# Nanobody substitutions against a bacterial 3-dehydroquinate dehydratase

Target, 3-dehydroquinate dehydratase: MAEIDARLQALGRELDVEVESFQTNHEGEMCERIHQAYADGVDAVLINAGAWTHYSYGIRDALAILPVPIVEIHMSNIHAREPFHHQSVFAEIAKGQICGFGTESYLLGLCAAVAATAQ

Starting nanobody, numbered sequentially along the chain: QVQLVESGGGSVQAGGSLRLSCAASGRTSSIRSMAWFRQAPGKERENVAVILLYNGYAYYAESVKGRFTISRDNAKNTVYLQMNSLKPEDTAVYYCAARYLFGRNVYSASSYKYWGQGTQVTVSS

All structures here are modelled, and every statement about binding is a prediction from those models rather than a measurement.

## CDR1 and CDR2 around Thr117

Arg32→His, in CDR1, is expected to be a weaker binder than the starting design, our first template. Arginine hydrogen-bonds to the backbone of the target's Thr117, whereas the histidine candidate cannot be placed reliably. The shorter side chain may not reach.

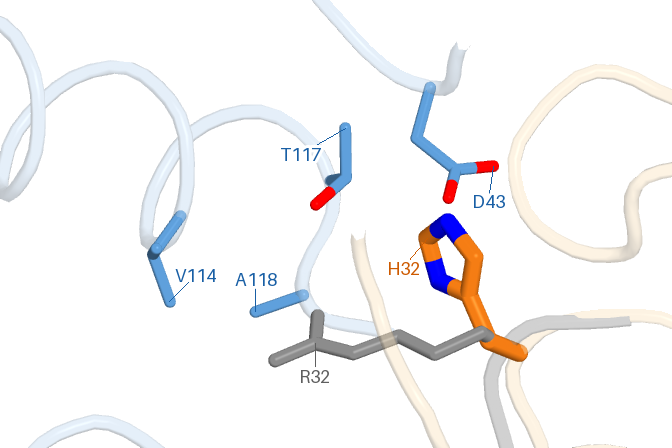
Arg32→His near the target's Thr117 and Ala118, with the old side chain gray, the new one orange and target residues blue. In every panel, a dashed line is a polar contact in that particular model; a bond that most other predictions lack is treated as absent in the text.

With Tyr54→Leu in CDR2, we expect a much weaker binder. Tyrosine rests against the target's Pro69 and Thr117, and with leucine the binding mode becomes uncertain. A flat ring probably covers this surface better than a branched chain.

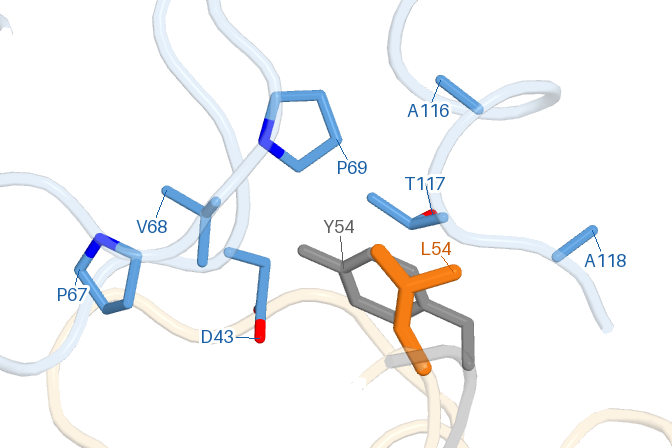
Tyr54→Leu beside the target's Pro69 and Thr117.

Tyr54→Phe is expected to bind about as well as the template. The ring still meets the target's Pro69 and Thr117 and adds Val68, suggesting that the ring matters and the hydroxyl is dispensable. The template keeps tyrosine.

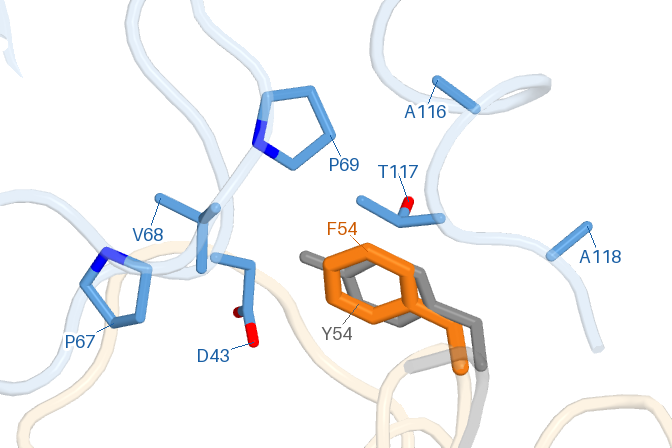
Tyr54→Phe with the target's Val68, Pro69 and Thr117.

## CDR3 near Glu18 and Glu20

The CDR3 substitution Arg104→Tyr gives what is expected to be a weaker binder. Arginine lies against the target's Glu20 and forms a salt bridge with it, while tyrosine yields no dependable arrangement. Either lost charge or the rigid ring could be responsible.

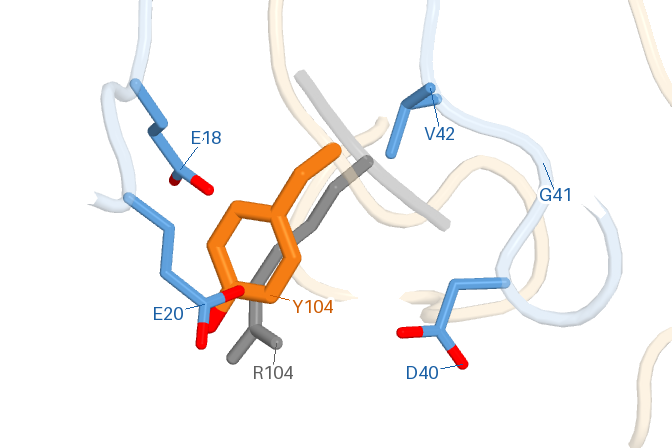
Arg104→Tyr near the target's Glu18 and Glu20.

Phe102→Ile is expected to be a stronger binder and becomes the template. Phenylalanine makes backbone hydrogen bonds with the target's Asp16 and Glu18 and touches Val17, Asp43, Ala44, Ala113, Val114 and Thr117. In this model, isoleucine retains only the Glu18 bond.

Elsewhere, the binder's Arg32 settles against the target's Thr117 and Ala118, while framework Arg72 loses its hydrogen bond to the target's Gln119. A smaller side chain may let the nanobody seat better, but the contacts do not clearly explain the gain.

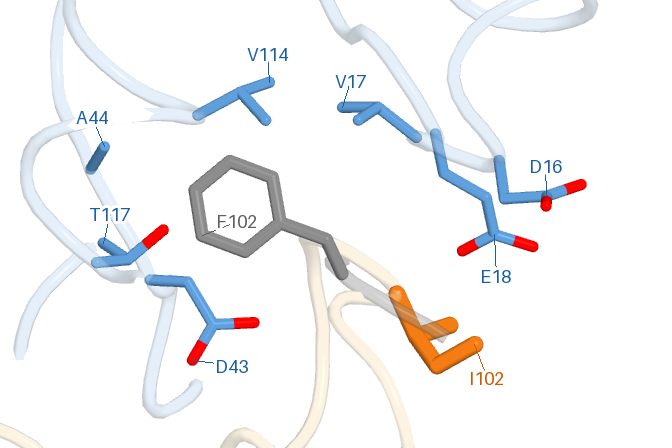
Phe102→Ile among the target's Val17, Asp43, Val114 and Thr117.

## The edge of CDR1

Ser29→Asn leaves predicted binding essentially unchanged. Both small polar residues only graze the target's Gln119, so there is probably little to gain or lose. Serine stays.

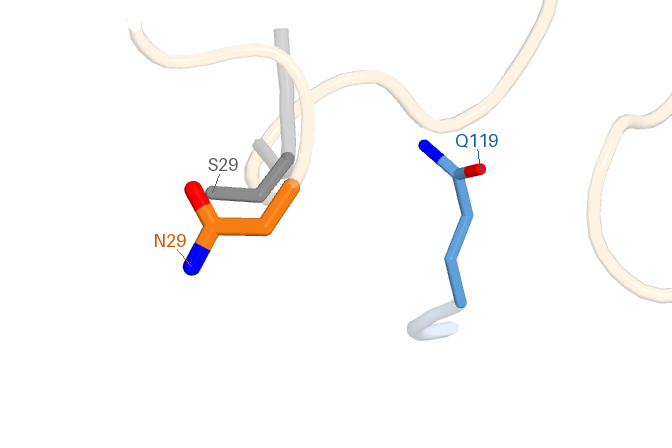
Ser29→Asn near the target's Gln119.

## CDR3 along the acidic loops

Arg104→Glu is expected to be a far weaker binder. In the current template, arginine forms salt bridges with the target's Glu18 and Glu20. The glutamate candidate has no trustworthy placement, plausibly because it brings a negative charge up against two others.

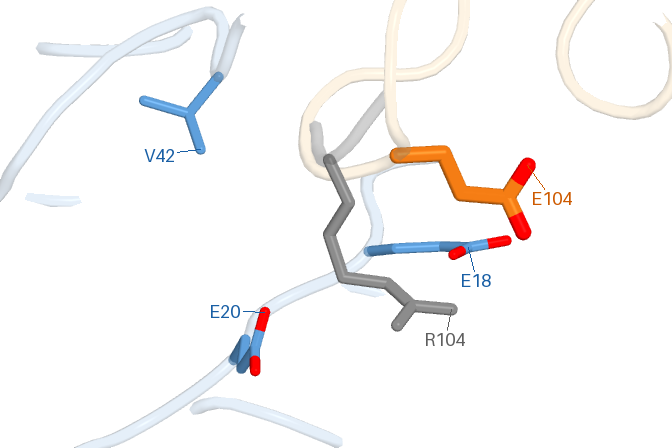
Arg104→Glu facing the target's Glu18 and Glu20.

For Arg104→Val, the expectation is a stronger binder, and the substitution is carried forward. Valine gives up both salt bridges but still contacts the target's Glu18 and Glu20, and its backbone hydrogen-bonds to Glu18.

Positive charge is therefore apparently optional here. Exposed salt bridges often contribute little, because they compete with water and immobilize flexible side chains. Compact, neutral valine may fit without that cost, the bulk of tyrosine or the repulsion of glutamate.

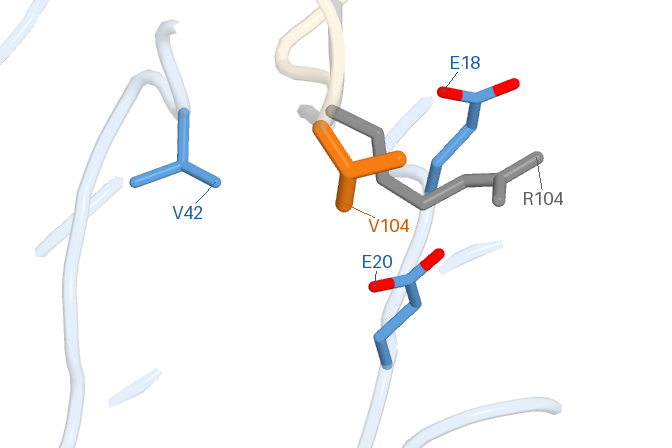
Arg104→Val beside the target's Glu18, Glu20 and Val42.

Asn105→Gln adds just one methylene, yet is expected to be a much weaker binder. Asparagine only brushes the target's Asp40 and Gly41, and glutamine leaves the complex poorly defined. Such slight contacts do not account for the loss.

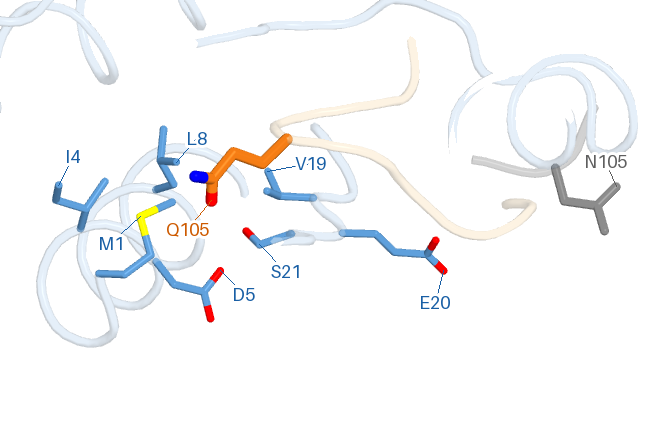
Asn105→Gln, laid onto the earlier design's pose, with target residues including Val19, Glu20 and Ser21.

A far weaker binder is also expected from Tyr107→Val. Tyrosine leans on the target's Asp40, while the valine candidate finds no convincing orientation. Valine may be too short to replace the ring at this edge of the interface.

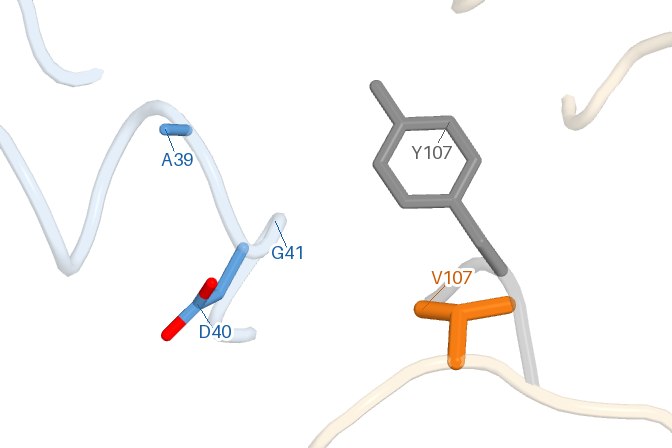
Tyr107→Val, laid onto the earlier design's pose, near the target's Ala39, Asp40 and Gly41.

## CDR2 and CDR1 near Pro67 and Gln119

Asn55→His, in CDR2, is expected to be a much weaker binder. Asparagine hydrogen-bonds to the backbone of the target's Pro67, and with histidine the model cannot settle on a placement. Histidine can donate a hydrogen bond too, but its larger ring may have the wrong geometry.

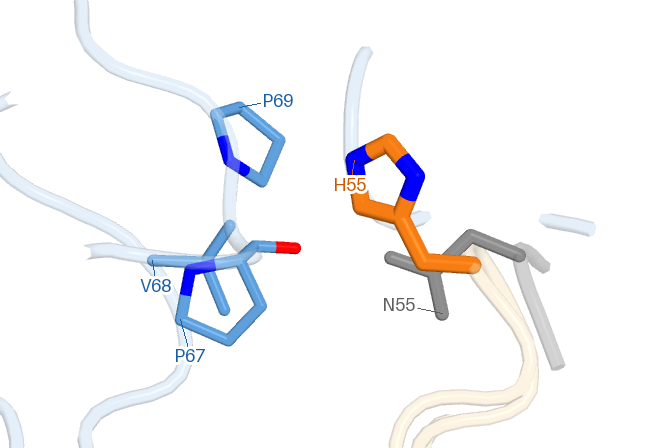
Asn55→His beside the target's Pro67, Val68 and Pro69.

Thr28→Gln makes no appreciable difference to expected binding. Both residues hydrogen-bond to the target's Gln119 through their own backbone, which likely explains the tolerance. The template retains threonine.

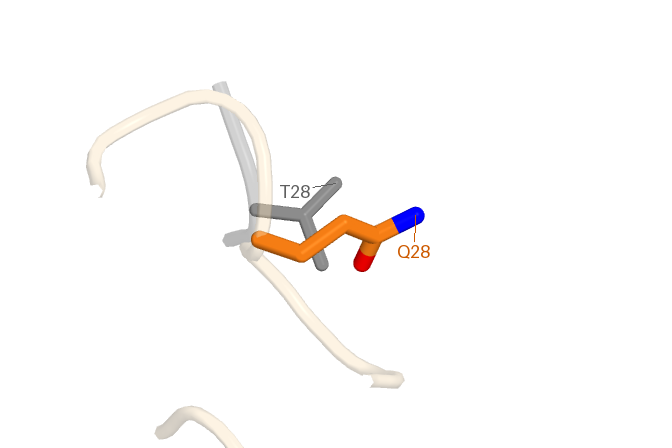
Thr28→Gln, with no target residue close enough to be drawn.

## CDR3 between Val17 and Gly41

With Ile102→Ala, the candidate is expected to be a far weaker binder. In the current template, isoleucine contacts the target's Val17, Asp43 and Val114 and makes backbone hydrogen bonds with Asp16 and Glu18. Alanine keeps only the Asp43 contact.

Smaller is thus not always better. The site seems to need enough hydrophobic bulk to hold the loop in place, with isoleucine fitting better than either phenylalanine or alanine.

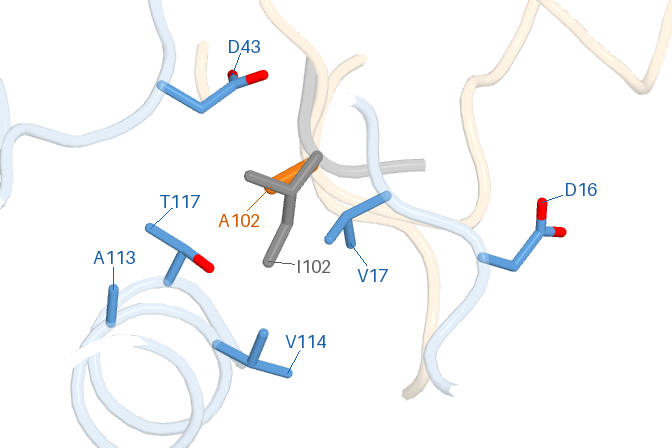
Ile102→Ala among the target's Val17, Asp43 and Val114.

Asn105→Ser is expected to be a much weaker binder. Where asparagine hardly meets the target, serine hydrogen-bonds to the backbone of its Asp40. However, the nanobody shifts, and its Val106 loses a backbone hydrogen bond with that same residue. Since both longer and shorter replacements fare badly, asparagine may help shape CDR3.

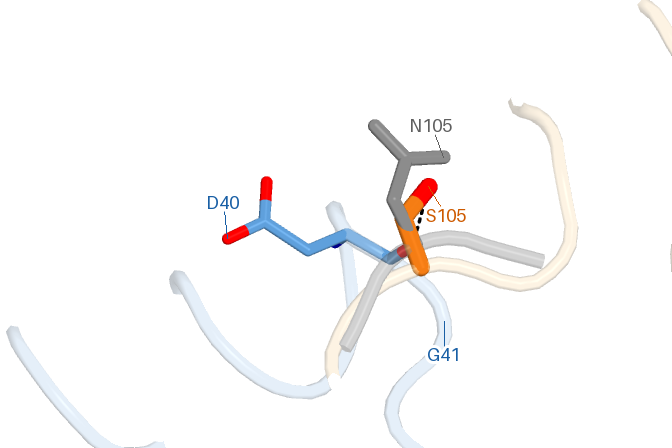
Asn105→Ser near the target's Asp40 and Gly41.

## CDR1 at the target's C-terminus

Ile31→Tyr should bind about as well as the template, according to the prediction. The hydrogen bond to the target's Gln119 comes from the binder's backbone and survives, while the ring appears to add nothing. Isoleucine remains.

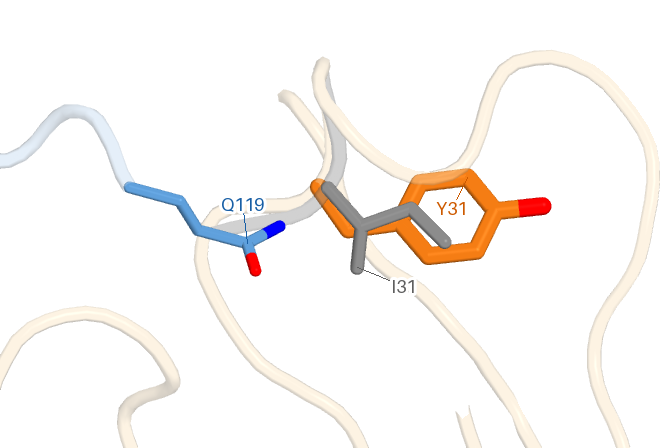
Ile31→Tyr beside the target's Gln119.

## CDR3 at Asp16

Leu101→Gly is expected to be a stronger binder and becomes the template. Leucine presses against the target's Asp16, whereas glycine hydrogen-bonds to it through the backbone. Removing a greasy side chain from beside a carboxylate may allow a better polar fit.

Other contacts move too. Framework Lys76 now touches the target's Gln119, the binder's Tyr100 leaves the target's Asp16, and its Val104 loses the hydrogen bond to the target's Glu18. The new bond may therefore be only part of the explanation.

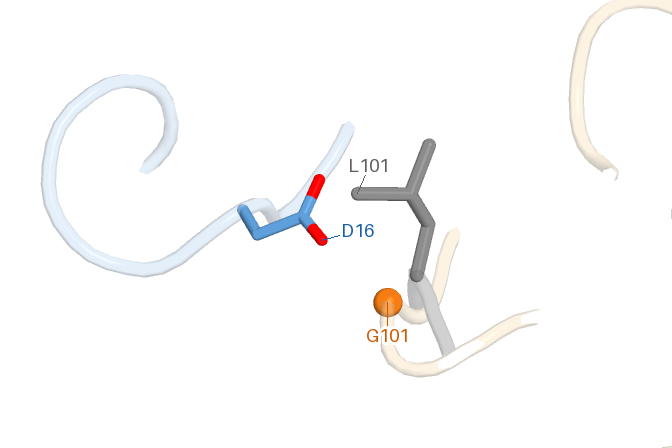
Leu101→Gly next to the target's Asp16.

## The whole interface

The best design carries Leu101→Gly + Phe102→Ile + Arg104→Val, all in CDR3. It is expected to be a much stronger binder than the starting nanobody, and its interface is modelled with confidence.

Final sequence: QVQLVESGGGSVQAGGSLRLSCAASGRTSSIRSMAWFRQAPGKERENVAVILLYNGYAYYAESVKGRFTISRDNAKNTVYLQMNSLKPEDTAVYYCAARYGIGVNVYSASSYKYWGQGTQVTVSS

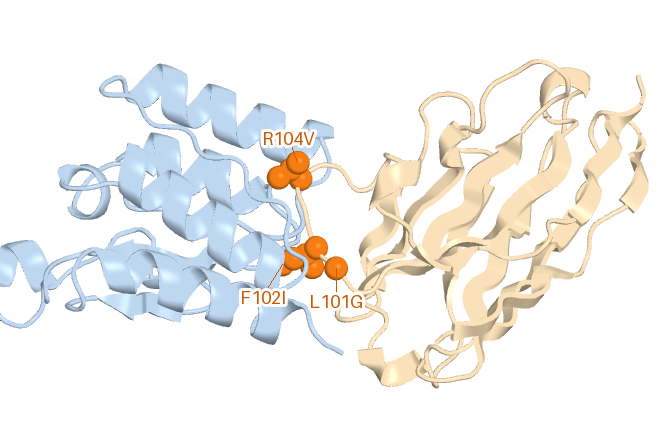
The final complex, with the target pale blue, the binder pale orange and the side chains that differ from the start as orange spheres.

## What this target wants

The predictions favor a CDR3 that grips the acidic loops largely through its backbone, at binder positions 101 to 103 and 106. They prefer glycine at 101, a medium-sized branched hydrophobe at 102 and a compact neutral residue at 104. Asn105 and Tyr107 are best kept. The binder's Arg99 forms a salt bridge with the target's Asp43, though no candidate tests it.

In the other loops, the models favor Arg32 reaching the target's Thr117, an aromatic ring at 54 against the target's Pro69, and Asn55 bonding to the backbone of the target's Pro67. The binder's untested Tyr57 also hydrogen-bonds to the target's Tyr38. Binder positions 28, 29 and 31 each tolerate the one substitution tried.

The predictions argue against an acid or a bulky ring at 104, alanine at 102, resizing Asn105, histidine at 32 or 55, and aliphatic replacements for the rings at 54 and 107.